The target was the N-terminal domain of an archaeal transcription regulator of the PadR family.

Target sequence: MCDSGNGCHEPQRCRHHMIRTNPERGWTQFLFLRLIHEKPMHGYQIMEELNKRGYLQKDRLEAGSVYTILRRMEHHGLMTSEWEEVADGPDRRVYTVTPEGAQILKEGLEIMLKRKALLDDLASYYRQRFQSTTG

Starting nanobody: QVQLQESGGGLVQPGGSLRLSCAASGSISSDYIMGWYRQAPGKQREQVATILPNGETLYADSVKGRFTISRDNAKNTVYLQMNSLKPEDTAVYYCNAEEPGSKGDQGGSWGQGTQVTVSS

Structure prediction before any mutation:
Amino acid sequence: MCDSGNGCHEPQRCRHHMIRTNPERGWTQFLFLRLIHEKPMHGYQIMEELNKRGYLQKDRLEAGSVYTILRRMEHHGLMTSEWEEVADGPDRRVYTVTPEGAQILKEGLEIMLKRKALLDDLASYYRQRFQSTTG
Amino acid sequence: QVQLQESGGGLVQPGGSLRLSCAASGSISSDYIMGWYRQAPGKQREQVATILPNGETLYADSVKGRFTISRDNAKNTVYLQMNSLKPEDTAVYYCNAEEPGSKGDQGGSWGQGTQVTVSS
């Protein structure tokens, strides 16, 4: 969490730490942590997984933005990367979540569990009071 | 495929300055992520400075305030201005260019390296 001084001196770091208490304020970074925590990935794989899972918002991320976000997350200690040698072609950068990144992900997921319970309750209320055409 | 050539390394006293240059053989667009890495004997290669496509720069904590990365797209050249050099800055410095890909991973090209030695 950022200090309460004259604003956050490193806005991207503050956004990443906000995942701990309010994942929506770092939603893209939260999703990146979730995907890469499952297995190490390079940037194209992350884009492909986001598309497959339907995680993208109505404004899609461009490839350049994905790479820029990953480098910022690495700079702020949420990920590390290594160059993976490939038999034919240039090396590829592969990202792995750090222990700090994993802890931030875990805390964000705990918040999402609490929200799921609330959403379940609200959905039940909607079904009970407003869904007169339910088949 | 971009080929990279570093220059400007050498021997310098503590507190001194050097400017490294990385010349690219082909045109590098503003979409490239350019960077400087260094490797001291017996240590892992570490990221020193990066310049992102939007012009944003990222620095390792150990060099922040002392080193400045810049690029001159007209000359296809990236620079690393190194001020207030310390013995722990002694390393081989490598230039790296990450080419944007439309369908694949962002591939990296490396220079051969230039030696920087900081000693009395």

The site spanned a helical surface of the target, including Tyr44, Tyr67, Arg71 and Arg72, and a neighbouring stretch of strands and loop, including Trp83, Asp91 and Arg93. Residues are numbered sequentially along each chain, without an antibody numbering scheme. Every structure and outcome here came from computation, and no binding was measured.

## Mutant 1: positions 33 and 50

Methionine in place of Ile33 (CDR1) and glycine in place of Thr50 (CDR2) were predicted to be severely damaging relative to the starting design, the initial running best. Ile33 had rested against the target's Tyr67 and Arg71, and Thr50 had hydrogen-bonded to Arg71. Glycine has no side chain for that bond, but the mutant could not be placed reliably, and neither substitution could be blamed alone.

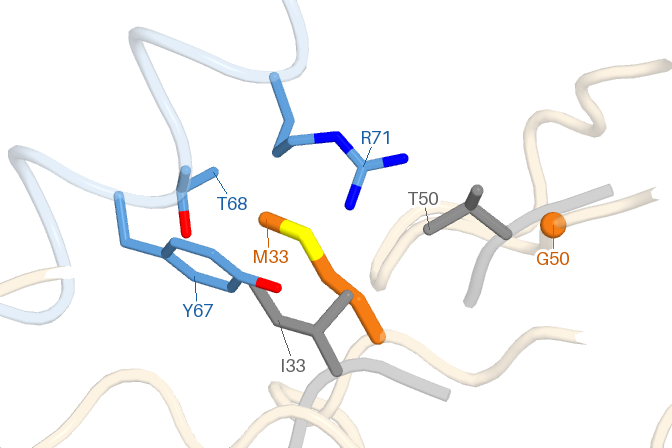
Methionine in place of Ile33 and glycine in place of Thr50 near Tyr67, Thr68 and Arg71, with old side chains gray, new ones orange and target residues blue. Only one of the repeated predictions is pictured each time, with dashes for its possible hydrogen bonds; the text goes by what most predictions agree on, which may be fewer bonds.

## Mutant 2: positions 56 and 108

Aspartate in place of Glu56 (CDR2) and alanine in place of Gly108 (CDR3) were predicted to be tolerated, with no real change. The shorter acid kept the salt bridge to the target's Arg72. Alanine retained the backbone hydrogen bond to the target's Asp91 and added packing against its Trp83. Neither substitution was kept.

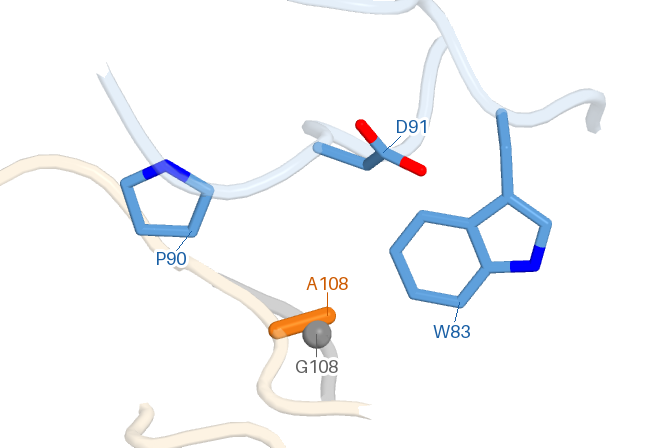
Alanine in place of Gly108, near the target's Trp83, Pro90 and Asp91.

## Mutant 3: positions 33 and 54

With leucine in place of Ile33 and serine in place of Asn54 (CDR2), the nanobody was predicted to bind far more weakly. Its placement was uncertain. Asn54 had only grazed the target's Arg72, whereas Ile33 had packed against Tyr67 and Arg71, so leucine's different branching was a plausible but unproven cause.

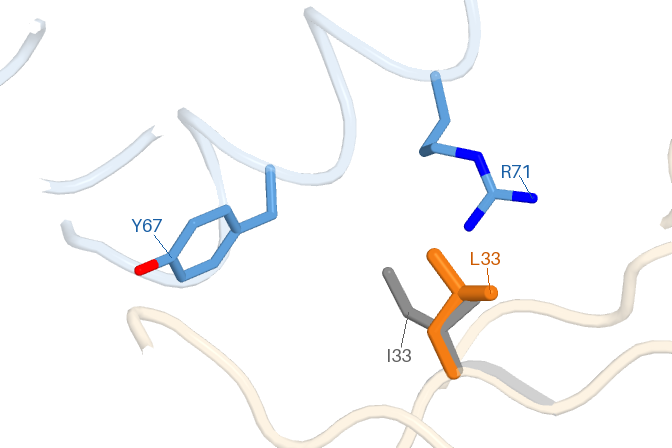
Leucine in place of Ile33, laid onto the earlier pose beside the target's Tyr67 and Arg71.

## Mutant 4: position 107

Tyrosine in place of Gly107 (CDR3) made the modelled interface deteriorate sharply, and no dependable pose emerged. The glycine had lightly brushed the target's Trp83, Pro90 and Asp91. The loop may have needed its small size or its backbone freedom.

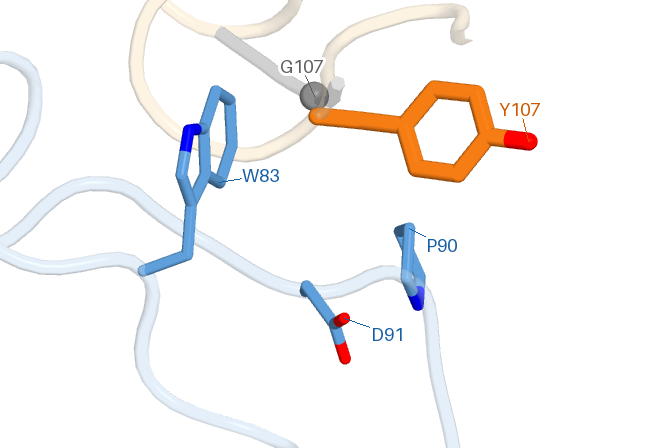
Tyrosine in place of Gly107, near the target's Trp83, Pro90 and Asp91.

## Mutant 5: positions 33, 50 and 108

Leucine in place of Ile33, arginine in place of Thr50 and aspartate in place of Gly108 were together far inferior by the score. No trustworthy pose showed what became of the old contacts. Arginine beside the target's Arg71 and aspartate beside its Asp91 could each have caused repulsion, though neither was tested alone.

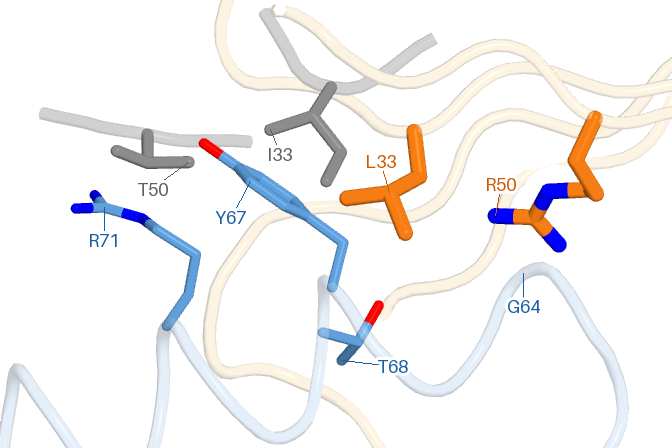
Leucine in place of Ile33 and arginine in place of Thr50, near the target's Tyr67, Thr68 and Arg71.

## Mutant 6: positions 104, 105 and 108

Aspartate in place of Gly104, leucine in place of Asp105 and aspartate in place of Gly108, all in CDR3, made the modelled interaction weaker. Gly104 had skimmed the target's Tyr44 and Tyr67, Asp105 had leaned on His42 and Arg92, and Gly108 had bonded to Asp91. Shifting the loop's charges may have hurt, but the pose was too uncertain to tell.

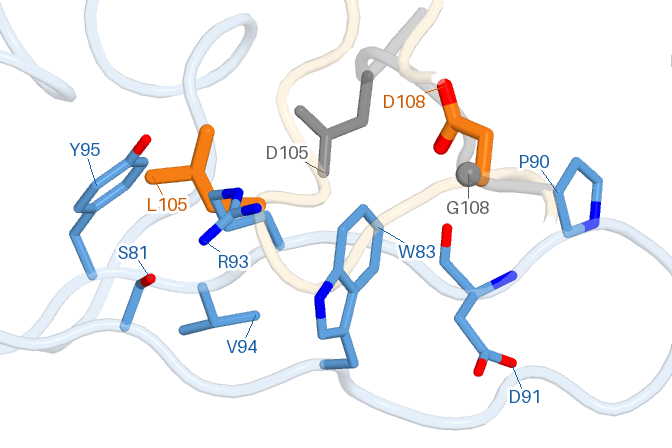
Leucine in place of Asp105 and aspartate in place of Gly108, laid onto the earlier pose near the target's Trp83, Asp91 and Arg93.

## Mutant 7: position 104

With proline in place of Gly104, the nanobody was predicted to bind much more tightly. Where glycine had made only glancing contact, proline packed against the target's Tyr44. Elsewhere, the binder's Ser102 gained contact with Met47 and its Trp110 hydrogen-bonded to Asp91, although its Gln106 left Tyr67. Proline sits well against aromatic rings and restricts the backbone, so it probably both added packing and steadied CDR3. This mutant became the running best.

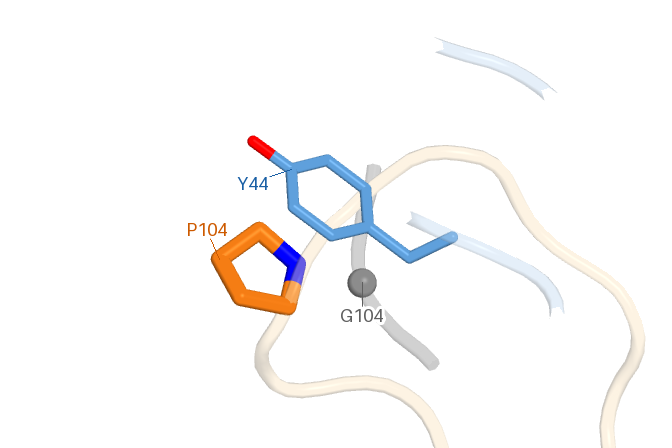
Proline in place of Gly104, beside the target's Tyr44.

## Mutant 8: positions 99 and 107

Proline in place of Glu99 (CDR3) and tyrosine in place of Gly107 were predicted to be highly damaging. Position 99 lost its faint contact with the target's Tyr67, while the new tyrosine lay against Pro90. The binder's Tyr37 gained a hydrogen bond to Arg71, but its Leu58 lost contact there, and its Pro100 and Gly101 lost their hold on Tyr67. CDR3 had apparently shifted along the helical surface.

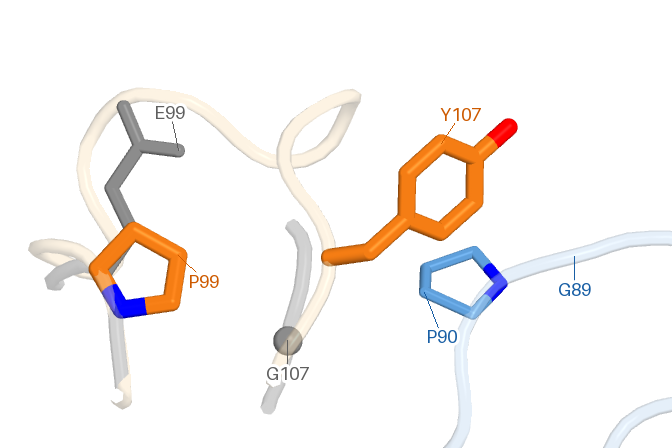
Tyrosine in place of Gly107 and proline in place of Glu99, with the old binder laid onto the new pose near the target's Gly89 and Pro90.

## Mutant 9: position 107

Tyrosine in place of Gly107, alone in the new running best, was far inferior by the score. It again packed against the target's Pro90, while the binder's Asp105 formed a salt bridge with Arg92 and its Gln106 returned to Tyr67. However, the binder's Asn96, Gly101 and Ser102 lost contacts with Trp83, Tyr67 and Met47, respectively. The ring seemed to fit only by disturbing the rest of the loop.

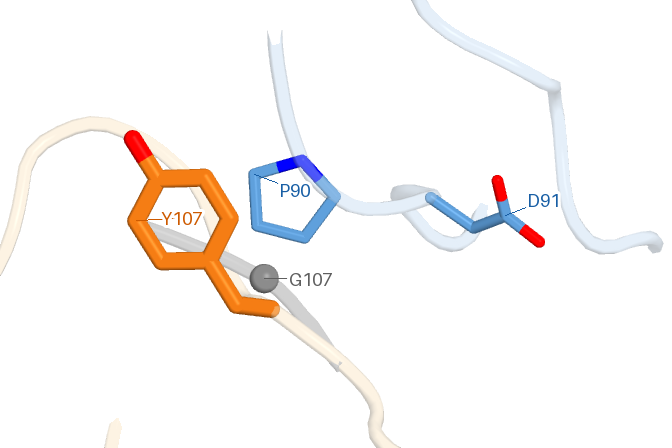
Tyrosine in place of Gly107, near the target's Pro90 and Asp91.

## Mutant 10: positions 54, 101 and 107

With tryptophan in place of Asn54, tryptophan in place of Gly101 (CDR3) and phenylalanine in place of Gly107, the modelled interaction became much weaker. No reliable pose remained to show whether the backbone hydrogen bond from position 101 to the target's Tyr67 survived. Another ring at position 107 was suspect, though either tryptophan could have contributed.

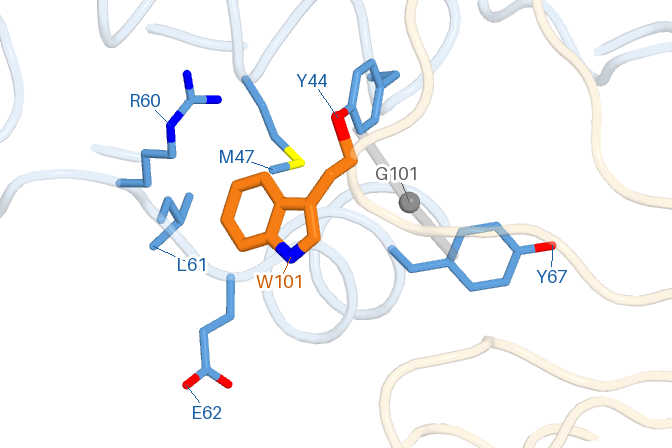
Tryptophan in place of Gly101, near the target's Tyr44, Met47 and Tyr67.

## Mutant 11: position 56

Aspartate in place of Glu56, this time alone, left the modelled interface about as good as before. It preserved the salt bridge to the target's Arg72 and also packed against that residue. Either acid apparently reached the flexible arginine, and the running best kept glutamate.

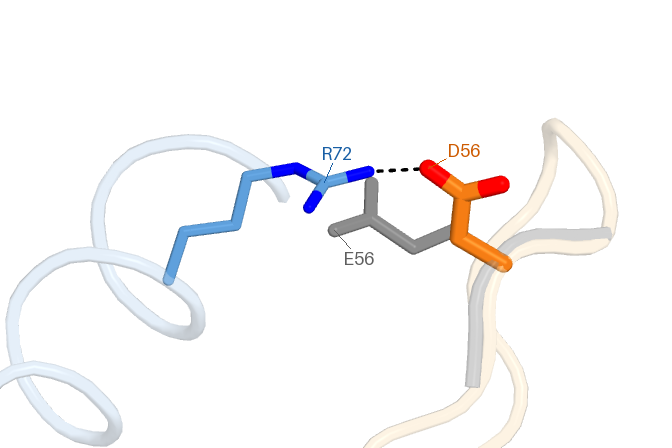
Aspartate in place of Glu56, beside the target's Arg72.

## Mutant 12: positions 31, 53 and 100

Asparagine in place of Asp31 (CDR1), isoleucine in place of Pro53 (CDR2) and threonine in place of Pro100 (CDR3) were predicted to be advantageous. Position 31 made no lasting target contact in either form. Position 53 traded a light touch on the target's Thr68 for one on Gly64, and position 100 stayed against Tyr67 but left Gly64. These contacts did not explain the gain. All three substitutions passed into the running best.

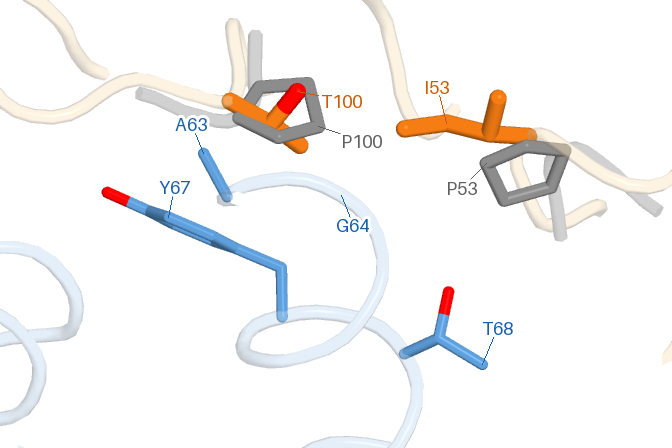
Threonine in place of Pro100 and isoleucine in place of Pro53, near the target's Gly64, Tyr67 and Thr68.

## Mutant 13: positions 54 and 101

With aspartate in place of Asn54 and valine in place of Gly101, the modelled interface improved. Aspartate turned a marginal contact with the target's Arg72 into a salt bridge, and valine kept the backbone hydrogen bond to Tyr67. The binder's Leu52 gained packing on Arg72 and its Gln106 on Tyr67, while its Leu58 left Arg71 and its Glu98 left Tyr67. The added charge pairing was a plausible reason, but the substitutions were never separated. Both were carried forward.

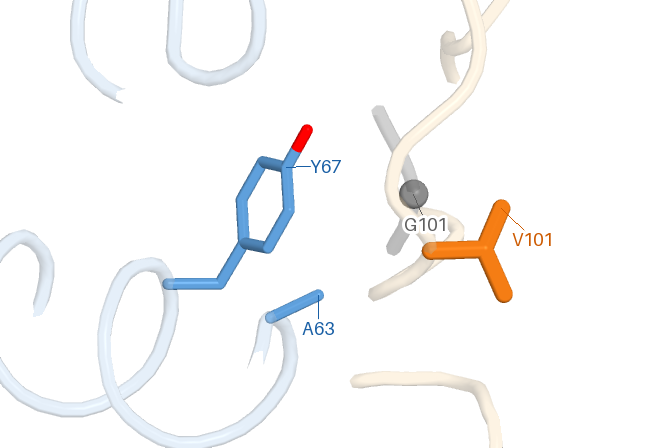
Valine in place of Gly101, near the target's Ala63 and Tyr67.

## Mutant 14: position 50

With valine in place of Thr50, the nanobody was predicted to bind more weakly. Valine resembles threonine in shape but lacks its hydroxyl, and the hydrogen bond to the target's Arg71 gave way to simple packing. The binder's Tyr37 picked up a hydrogen bond to Arg71, apparently without making up the loss.

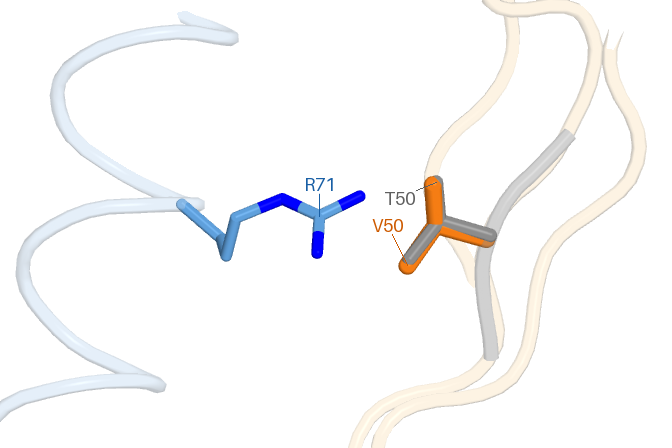
Valine in place of Thr50, beside the target's Arg71.

## Mutant 15: position 52

Glutamine in place of Leu52 (CDR2) made the modelled interface deteriorate greatly. Leucine had lain against the target's Arg71 and Arg72, whereas glutamine packed on Thr68 and hydrogen-bonded to its backbone. The binder's Thr100 gained a backbone bond to Gly64, and its Glu98 lost packing on Arg93. The new polar bonds probably could not replace nonpolar contact with the arginines' hydrocarbon stems.

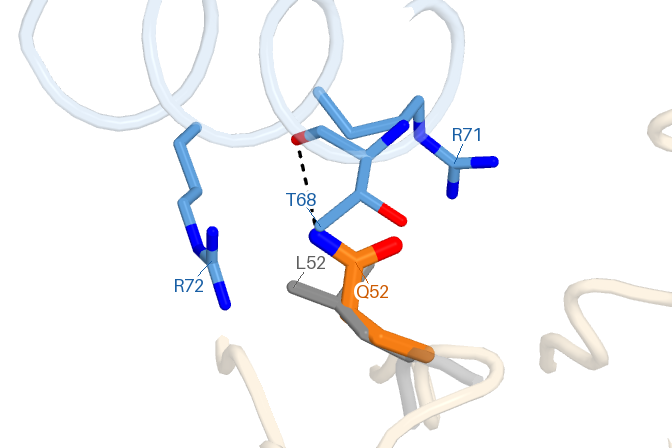
Glutamine in place of Leu52, near the target's Thr68, Arg71 and Arg72.

## What the predictions favor

The best design overall was mutant 13, which carried Asn31, Ile53, Asp54, Thr100, Val101 and Pro104. It was far superior to the start by the score, and its interface was predicted with confidence.

Final nanobody: QVQLQESGGGLVQPGGSLRLSCAASGSISSNYIMGWYRQAPGKQREQVATILIDGETLYADSVKGRFTISRDNAKNTVYLQMNSLKPEDTAVYYCNAEETVSKPDQGGSWGQGTQVTVSS

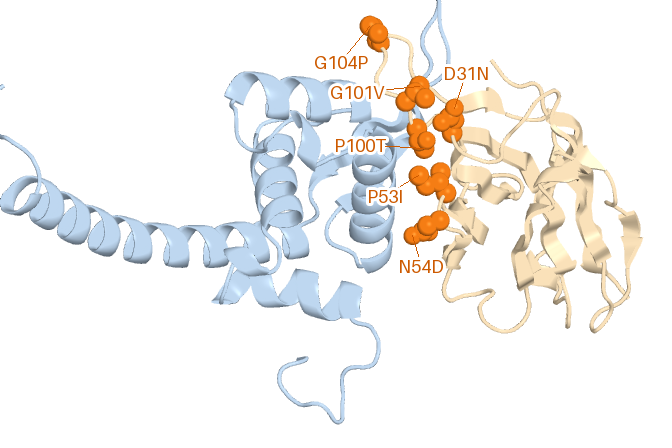
The final complex, with the target pale blue, the binder pale orange and side chains that differ from the start as orange spheres.

The predictions favored meeting the target's arginines with both polar partners and nonpolar packing. On the binder, that meant a hydroxyl at position 50 for Arg71, leucine at 52 against Arg71 and Arg72, and acids at 54 and 56 for Arg72, with either acid serving at 56. The binder's Glu98 bridged Arg71 and Arg93, and its Ile33 lay against Tyr67 and Arg71, though neither was tested alone.

In CDR3, the predictions favored proline at 104 against the target's Tyr44, glycine at 107, and a small residue at 108. They also favored preserving the backbone bonds from position 101 to the target's Tyr67 and from 108 to its Asp91, with the binder's Asn96 and Trp110 resting on Trp83.

The clearest things to avoid were an aromatic ring at 107, glutamine at 52 and loss of the hydroxyl at 50. Replacing Ile33 or placing aspartate at 108 also warranted caution, although these appeared only alongside other substitutions.